# Designing a minibinder for a bacterial DUF3263 domain-containing protein

Target, the DUF3263 domain-containing protein: MTLSDRDLAFLAFEGEWRRHAGAKEEAIRAEFGLTPARYYQVLGRLIDTPDALAHDPMLVRRLRRRRDDAADQHRSRLGRAASR

Starting binder: MKKKKKHKVTQEELEEIADKFMREYSKNNPSREEIIEEYEAALEEFIEEAGDGSEETLALYNQQIDQFYWFLD

Predicted structure:
């Protein structure tokens, strides 16, 4: 139940990356050989594990918050359309 | 043009659409709002044409959109 080498690389990459989603797309392909869509699916599962949280609590909490904020943005658009 | 039959949409199909717009974002650097609108329109058209309306398809659809918003964040 320990973090794999790829898990550690994902967390290190996220810890160093600062902002550019477009530039990040290219870096994800180059660094991991994954499409960004697959990368975020795997990253989402990783950051929900206790092992990832224990490894770097501040990073994992930040990543969970950003994911939740993004989902809230999506829900907010749907909620406004549906509620009206 | 090929007729598409309604089916339980796969994660791979949705990832392919998301990948197209993630590449477009990287290449053309449009605004966040522009790329979201383009992506969601394309995804909705695909789901309307090919999706069977199943709970699994709708769950995958919403999950993929959440991940796309996260990518942009």
């Amino acid at each position: 139940m320990t973090l794999s080498d790829r898990d550690l690389a994902f967390l290190a990459f996220e810890g160093e990356w600062r902002r550019h989603a477009g530039a990040k797309e290219e870096a994800i392909r180059a660094e991991f050989g994954l499409t960004p869509a697959r990368y975020y699916q795997v990253l989402g599962r990783l950051i929900d594990t206790p092992d990832a949280l224990a490894h770097d609590p501040m990073l994992v909490r930040r990543l969970r918050r950003r994911r939740d904020d993004a989902a809230d943005q999506h829900r907010s658009r749907l909620g406004r359309a549906a509620s009206r | 043009m090929k007729k598409k039959k309604k089916h339980k949409v796969t994660q791979e199909e949705l990832e392919e659409i998301a990948d197209k717009f993630m590449r477009e974002y990287s290449k053309n650097n449009p605004s966040r709002e522009e790329i979201i609108e383009e992506y969601e329109a394309a995804l909705e058209e695909f789901i309307e044409e090919a999706g069977d309306g199943s709970e699994e398809t709708l769950a995958l659809y919403n999950q993929q959109i959440d991940q796309f918003y996260w990518f942009l964040d």

All structures and binding outcomes here were computed, and none was measured experimentally.

## D19S

In the starting design, which served as the first template, D19S appeared unfavorable to predicted binding. Binder D19, on helix 1, had rested against target T35 and formed a salt bridge with target R29. Serine lost the bridge and only grazed T35, while binder S26 let go of target E25. Serine may have been too short to hold the T35 patch.

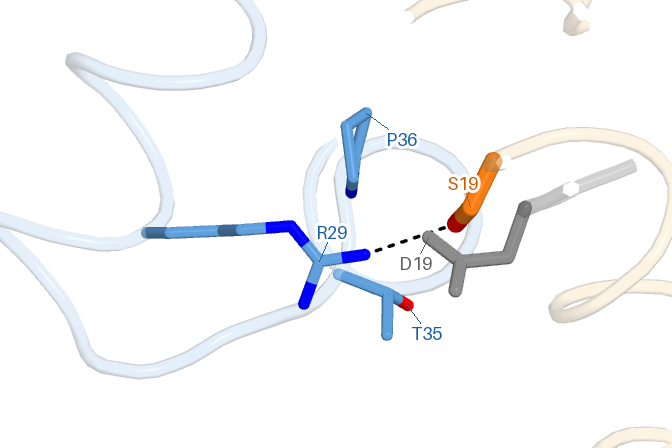
D19S near target R29, T35 and P36, with the old side chain in gray, the new one in orange and target residues in blue. Here and below, any dashes link polar atoms that lie close in one sampled model; some don't hold up in repeat predictions, and the text doesn't count them.

## R23L

R23L was predicted to leave the binder holding the target about as tightly. Leucine removed a positive charge beside target R29, but gave up the packing there and merely brushed target E25. Binder D19 traded its salt bridge for hydrogen bonds to target T35 and the A37 backbone. Gains and losses perhaps cancelled, and the template kept R23.

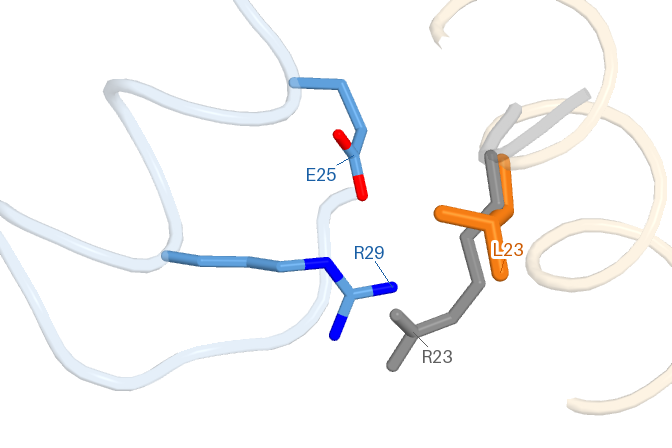
R23L with target E25 and R29.

## D19N

With D19N, the binder was expected to bind more strongly. Asparagine kept the packing on target T35 and added hydrogen bonds to T35 and the A37 backbone. It also removed a negative charge near target E25, which now paired with binder R23. These gains apparently outweighed losing the bridge to target R29 and a hydrogen bond from binder Y69 to target R77. This variant became the template.

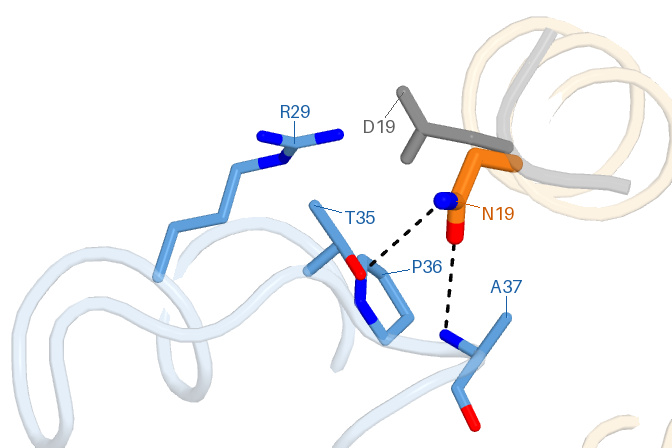
D19N with target R29, T35, P36 and A37.

## D73Q

The D73Q variant showed better predicted binding. In the template, the binder's terminal aspartate had only skimmed target R66 and Q73, whereas glutamine settled against target A70. A longer, neutral side chain plausibly suited that small nonpolar surface. The replacement was carried forward.

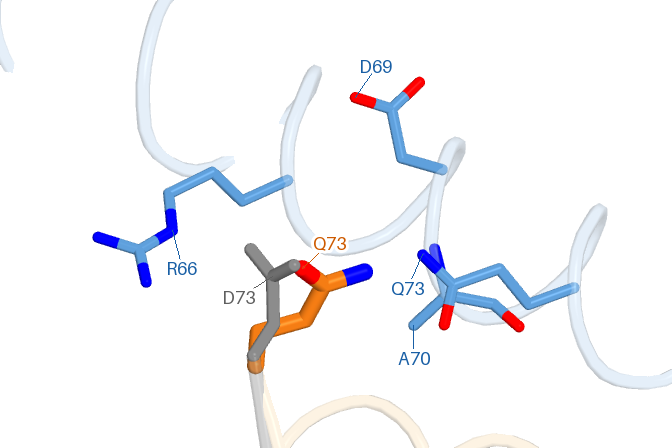
Binder D73Q with target R66, D69, A70 and Q73.

## Y25E

The modelled outcome of Y25E was a large loss of target engagement. Binder Y25, on helix 1, had lain across target H20, A21 and G22 and hydrogen-bonded to H20. With glutamate, no reliable complex emerged. Losing the broad ring and bringing an acid toward target E25 and E26 could both have contributed. Y25 stayed.

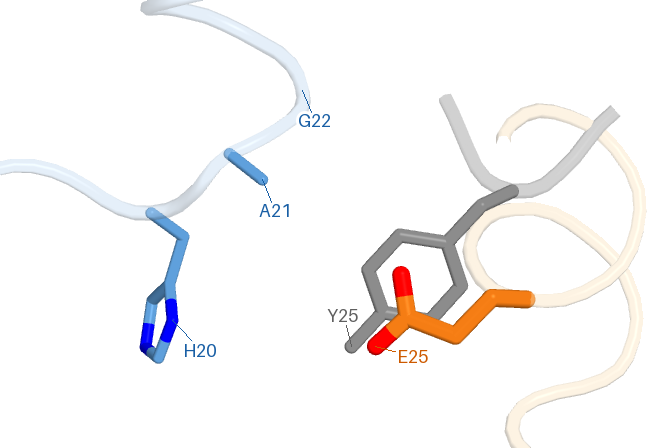
Binder Y25E with target H20, A21 and G22.

## M22Y

Variant M22Y led to a drop in predicted affinity. Methionine and tyrosine at this helix 1 position both sat against target P36 and A37, so the contacts did not explain the drop. The larger ring found no additional partner, and the template was unchanged.

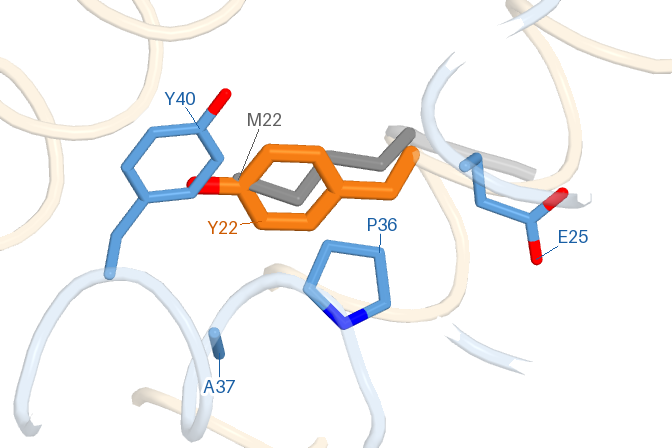
M22Y with target E25, P36, A37 and Y40.

## R23K+S26N+I36V+L72F

Placed together in the template, R23K+S26N+I36V+L72F seemed highly unfavorable to computed binding. Binder R23 had formed a salt bridge with target E25, and binder S26 a hydrogen bond to the target G22 backbone. Binder I36 had leaned on target R77, while binder L72 hardly reached target A21. The variant could not be placed with confidence, and no single replacement could be blamed. All four were dropped.

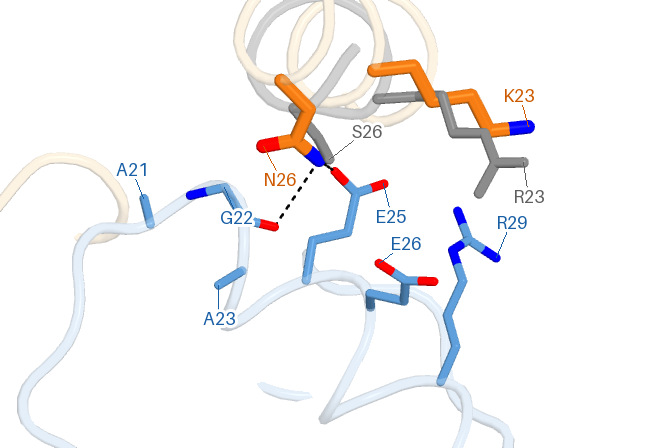
S26N and R23K with target A21, G22, A23, E25, E26 and R29.

## Q67R

By prediction, Q67R left the binder holding the target far less tightly. Binder Q67, on helix 3, had nestled against target Y40 and Q41. Arginine made no lasting contact, and the binder adopted a different pose. A long, charged side chain probably did not fit the original arrangement. The replacement was not kept.

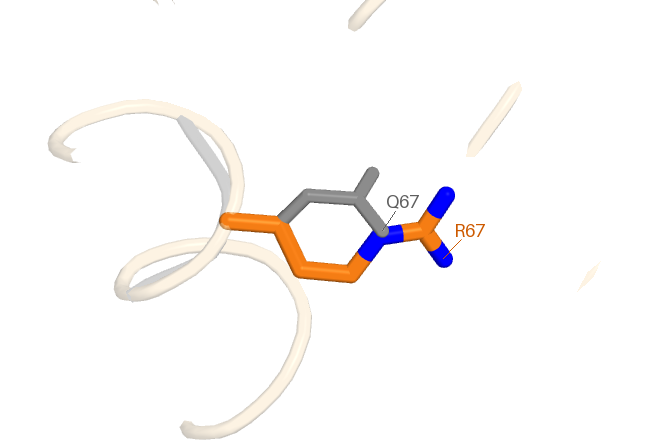
Q67R, with the old binder laid onto the new pose and no target residue close enough to draw.

## Q11T+E37Q+F71L

Edited by Q11T+E37Q+F71L, the binder was expected to bind much less strongly. Binder Q11 had touched target Q41, binder E37 had been marginal to target R77, and binder F71 had spanned target A21, E25 and Y40. No dependable pose remained. The phenylalanine had the broadest contacts to lose, but this variant did not separate the three effects. The template stood.

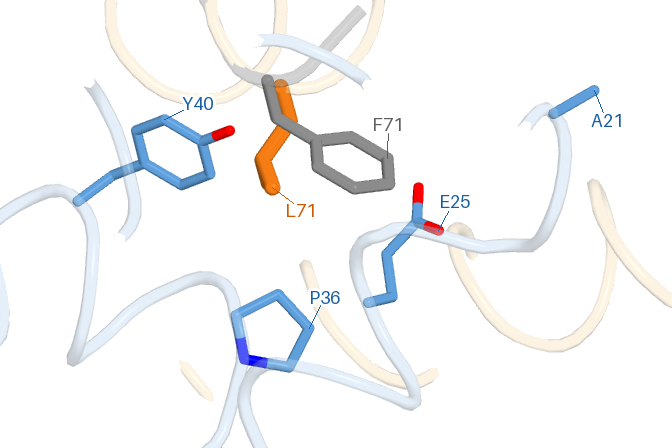
F71L with target A21, E25, P36 and Y40.

## S26A

The S26A variant showed essentially unchanged binding in the prediction. Alanine could not make serine's hydrogen bond to the target G22 backbone, yet it still fitted against target G22 and E25. This suggested that a compact shape mattered more here than the hydroxyl. The template retained serine.

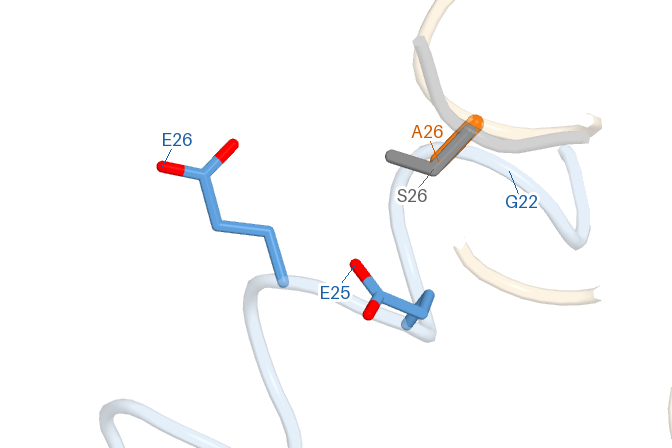
S26A with target G22, E25 and E26.

## A18G

For predicted engagement of the target, A18G was a loss. Binder A18 had made only glancing contact with target A37, and glycine made none that persisted. So small a contact hardly explained the result; glycine's flexibility may also have destabilized helix 1. Alanine stayed.

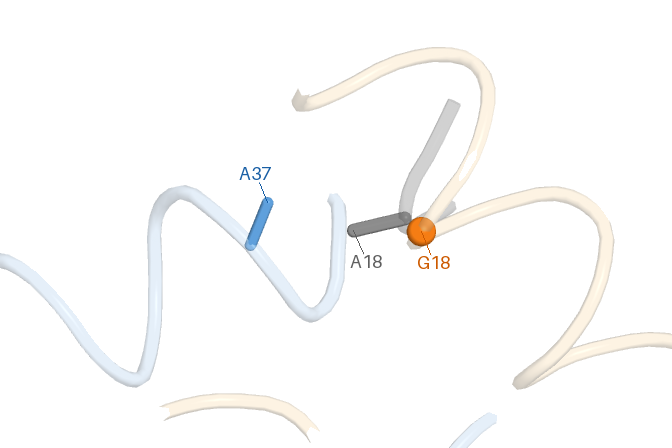
A18G with target A37.

## M1L+M22Y+A50S+Q67N

Variant M1L+M22Y+A50S+Q67N brought a gain in predicted affinity. Binder positions 1 and 50 had no stable target contact before or after. Binder Y22 now reached target Y40 as well as P36 and A37, while the shorter binder N67 kept target Y40 and released Q41.

Because M22Y alone had done worse, its surroundings apparently mattered. Shortening residue 67 may have let the two tyrosines meet, although no variant isolated that effect. All four replacements entered the template.

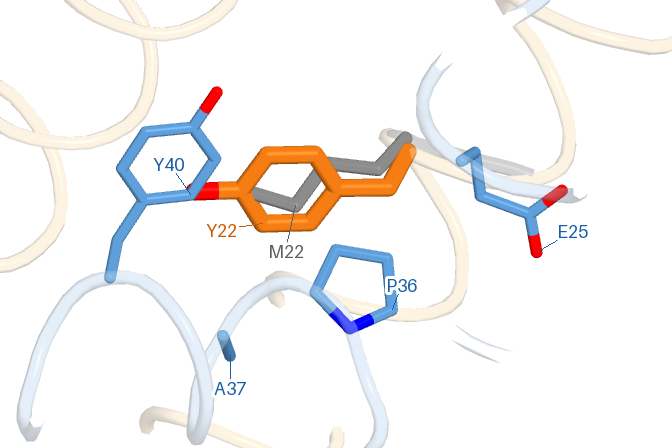
M22Y with target E25, P36, A37 and Y40.

## K5S+S26A+Y39L

In the new template, K5S+S26A+Y39L appeared favorable to predicted binding. Binder A26 lay against target G22 and E25 without serine's hydrogen bonds, and binder positions 5 and 39 never held the target steadily. Elsewhere, binder R23 gained packing on target R29, and binder Q11 lost a hydrogen bond to target Q41. These shifts did not clearly explain the gain, and S26A alone had been neutral earlier. The three were carried forward together.

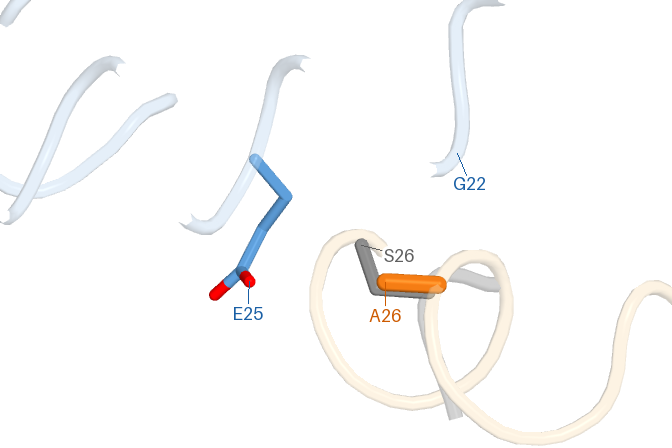
S26A with target G22 and E25.

## I65V

As modelled, I65V left the binder attached about as tightly. Both branched side chains on helix 3 met target H74, so isoleucine's extra carbon seemed dispensable. Binder A26 lost contact with target G22 at no evident cost. The template kept I65.

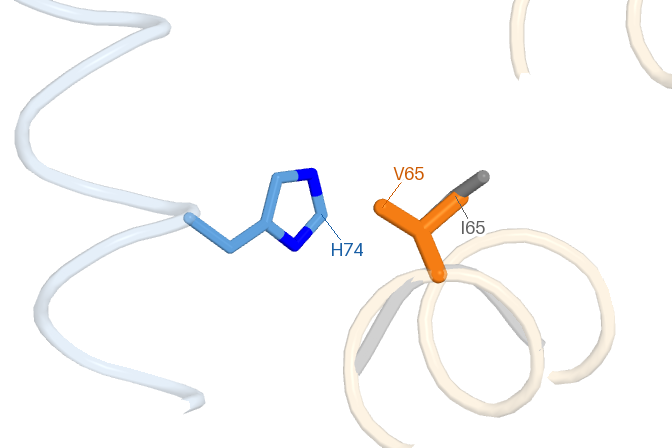
I65V with target H74.

## F71L

With F71L alone, the binder was predicted to bind far less strongly. Leucine kept target Y40 but no longer reached target A21 or E25. Binder Y22 also came off target Y40, and binder R23 lost both its packing and its salt bridge with target E25. The ring on helix 3 therefore seemed to support helix 1's contacts in a way that a smaller hydrophobic group could not. F71 stayed.

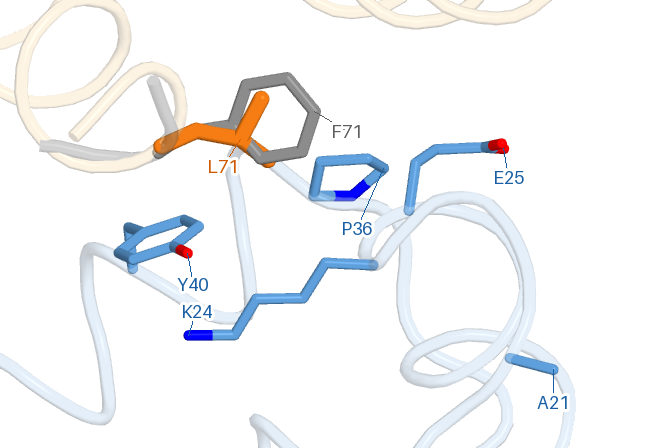
F71L with target A21, K24, E25, P36 and Y40.

## Y22M

The Y22M variant showed poorer predicted binding. Methionine retained target P36 and A37 but missed Y40. Binder R23 lost its bridge to target E25 and its packing on target R29, and binder A26 slipped off E25. This reversal isolated a benefit of tyrosine in this template, probably tied to reaching Y40, which it had not done when first tried. Y22 was retained.

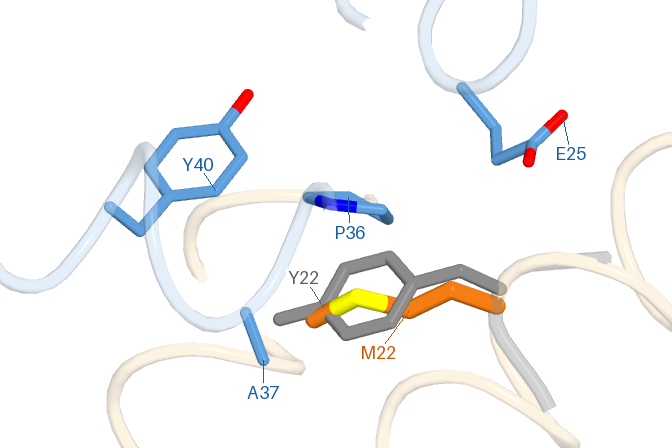
Y22M with target E25, P36, A37 and Y40.

## M1L+K5S+D19N+M22Y+S26A+Y39L+A50S+Q67N+D73Q

The best design overall carried these nine replacements. Its predicted binding was far better than that of the starting design, and its interface was modelled with confidence.

Final binder: LKKKSKHKVTQEELEEIANKFYREYAKNNPSREEIIEELEAALEEFIEESGDGSEETLALYNQQIDNFYWFLQ

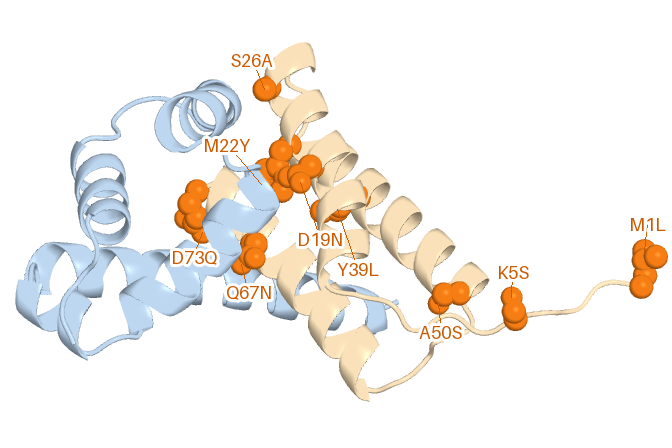
The whole final complex, with the target in pale blue, the binder in pale orange and side chains that differ from the start as orange spheres.

## What this target wants from a binder

The predictions favored aromatic side chains from helices 1 and 3 gathered around target Y40. Binder F71 linked that residue to target A21 and E25, and binder Y25 covered target A21 and G22. Leucine at 71 and glutamate at 25 were each very costly. Tyrosine at binder 22 beat methionine only in a background where it reached Y40, one that included the short amide N67. Binder W70 lay against target Y40, L43, G44, I47 and R67, but was never varied.

At binder 19, the predictions preferred asparagine, a neutral amide able to hydrogen-bond to target T35 and the A37 backbone. They also preferred glutamine to aspartate at binder 73, beside target A70. Serine or alanine served at binder 26, isoleucine or valine at 65, and leucine was tolerated at 23 in the starting design.

Binder acids met the target's arginines in the final model: E12 and E15 with target R38, E40 with target R77, and D66 with target R75. Binder Y69 covered target A70, Q73 and H74. None of these binder positions was replaced, so their importance remained an inference.

Beyond keeping the rings at binder 25 and 71, the predictions favored avoiding arginine at 67, serine at 19 and glycine at 18, and judging position 22 together with its neighbors around target Y40.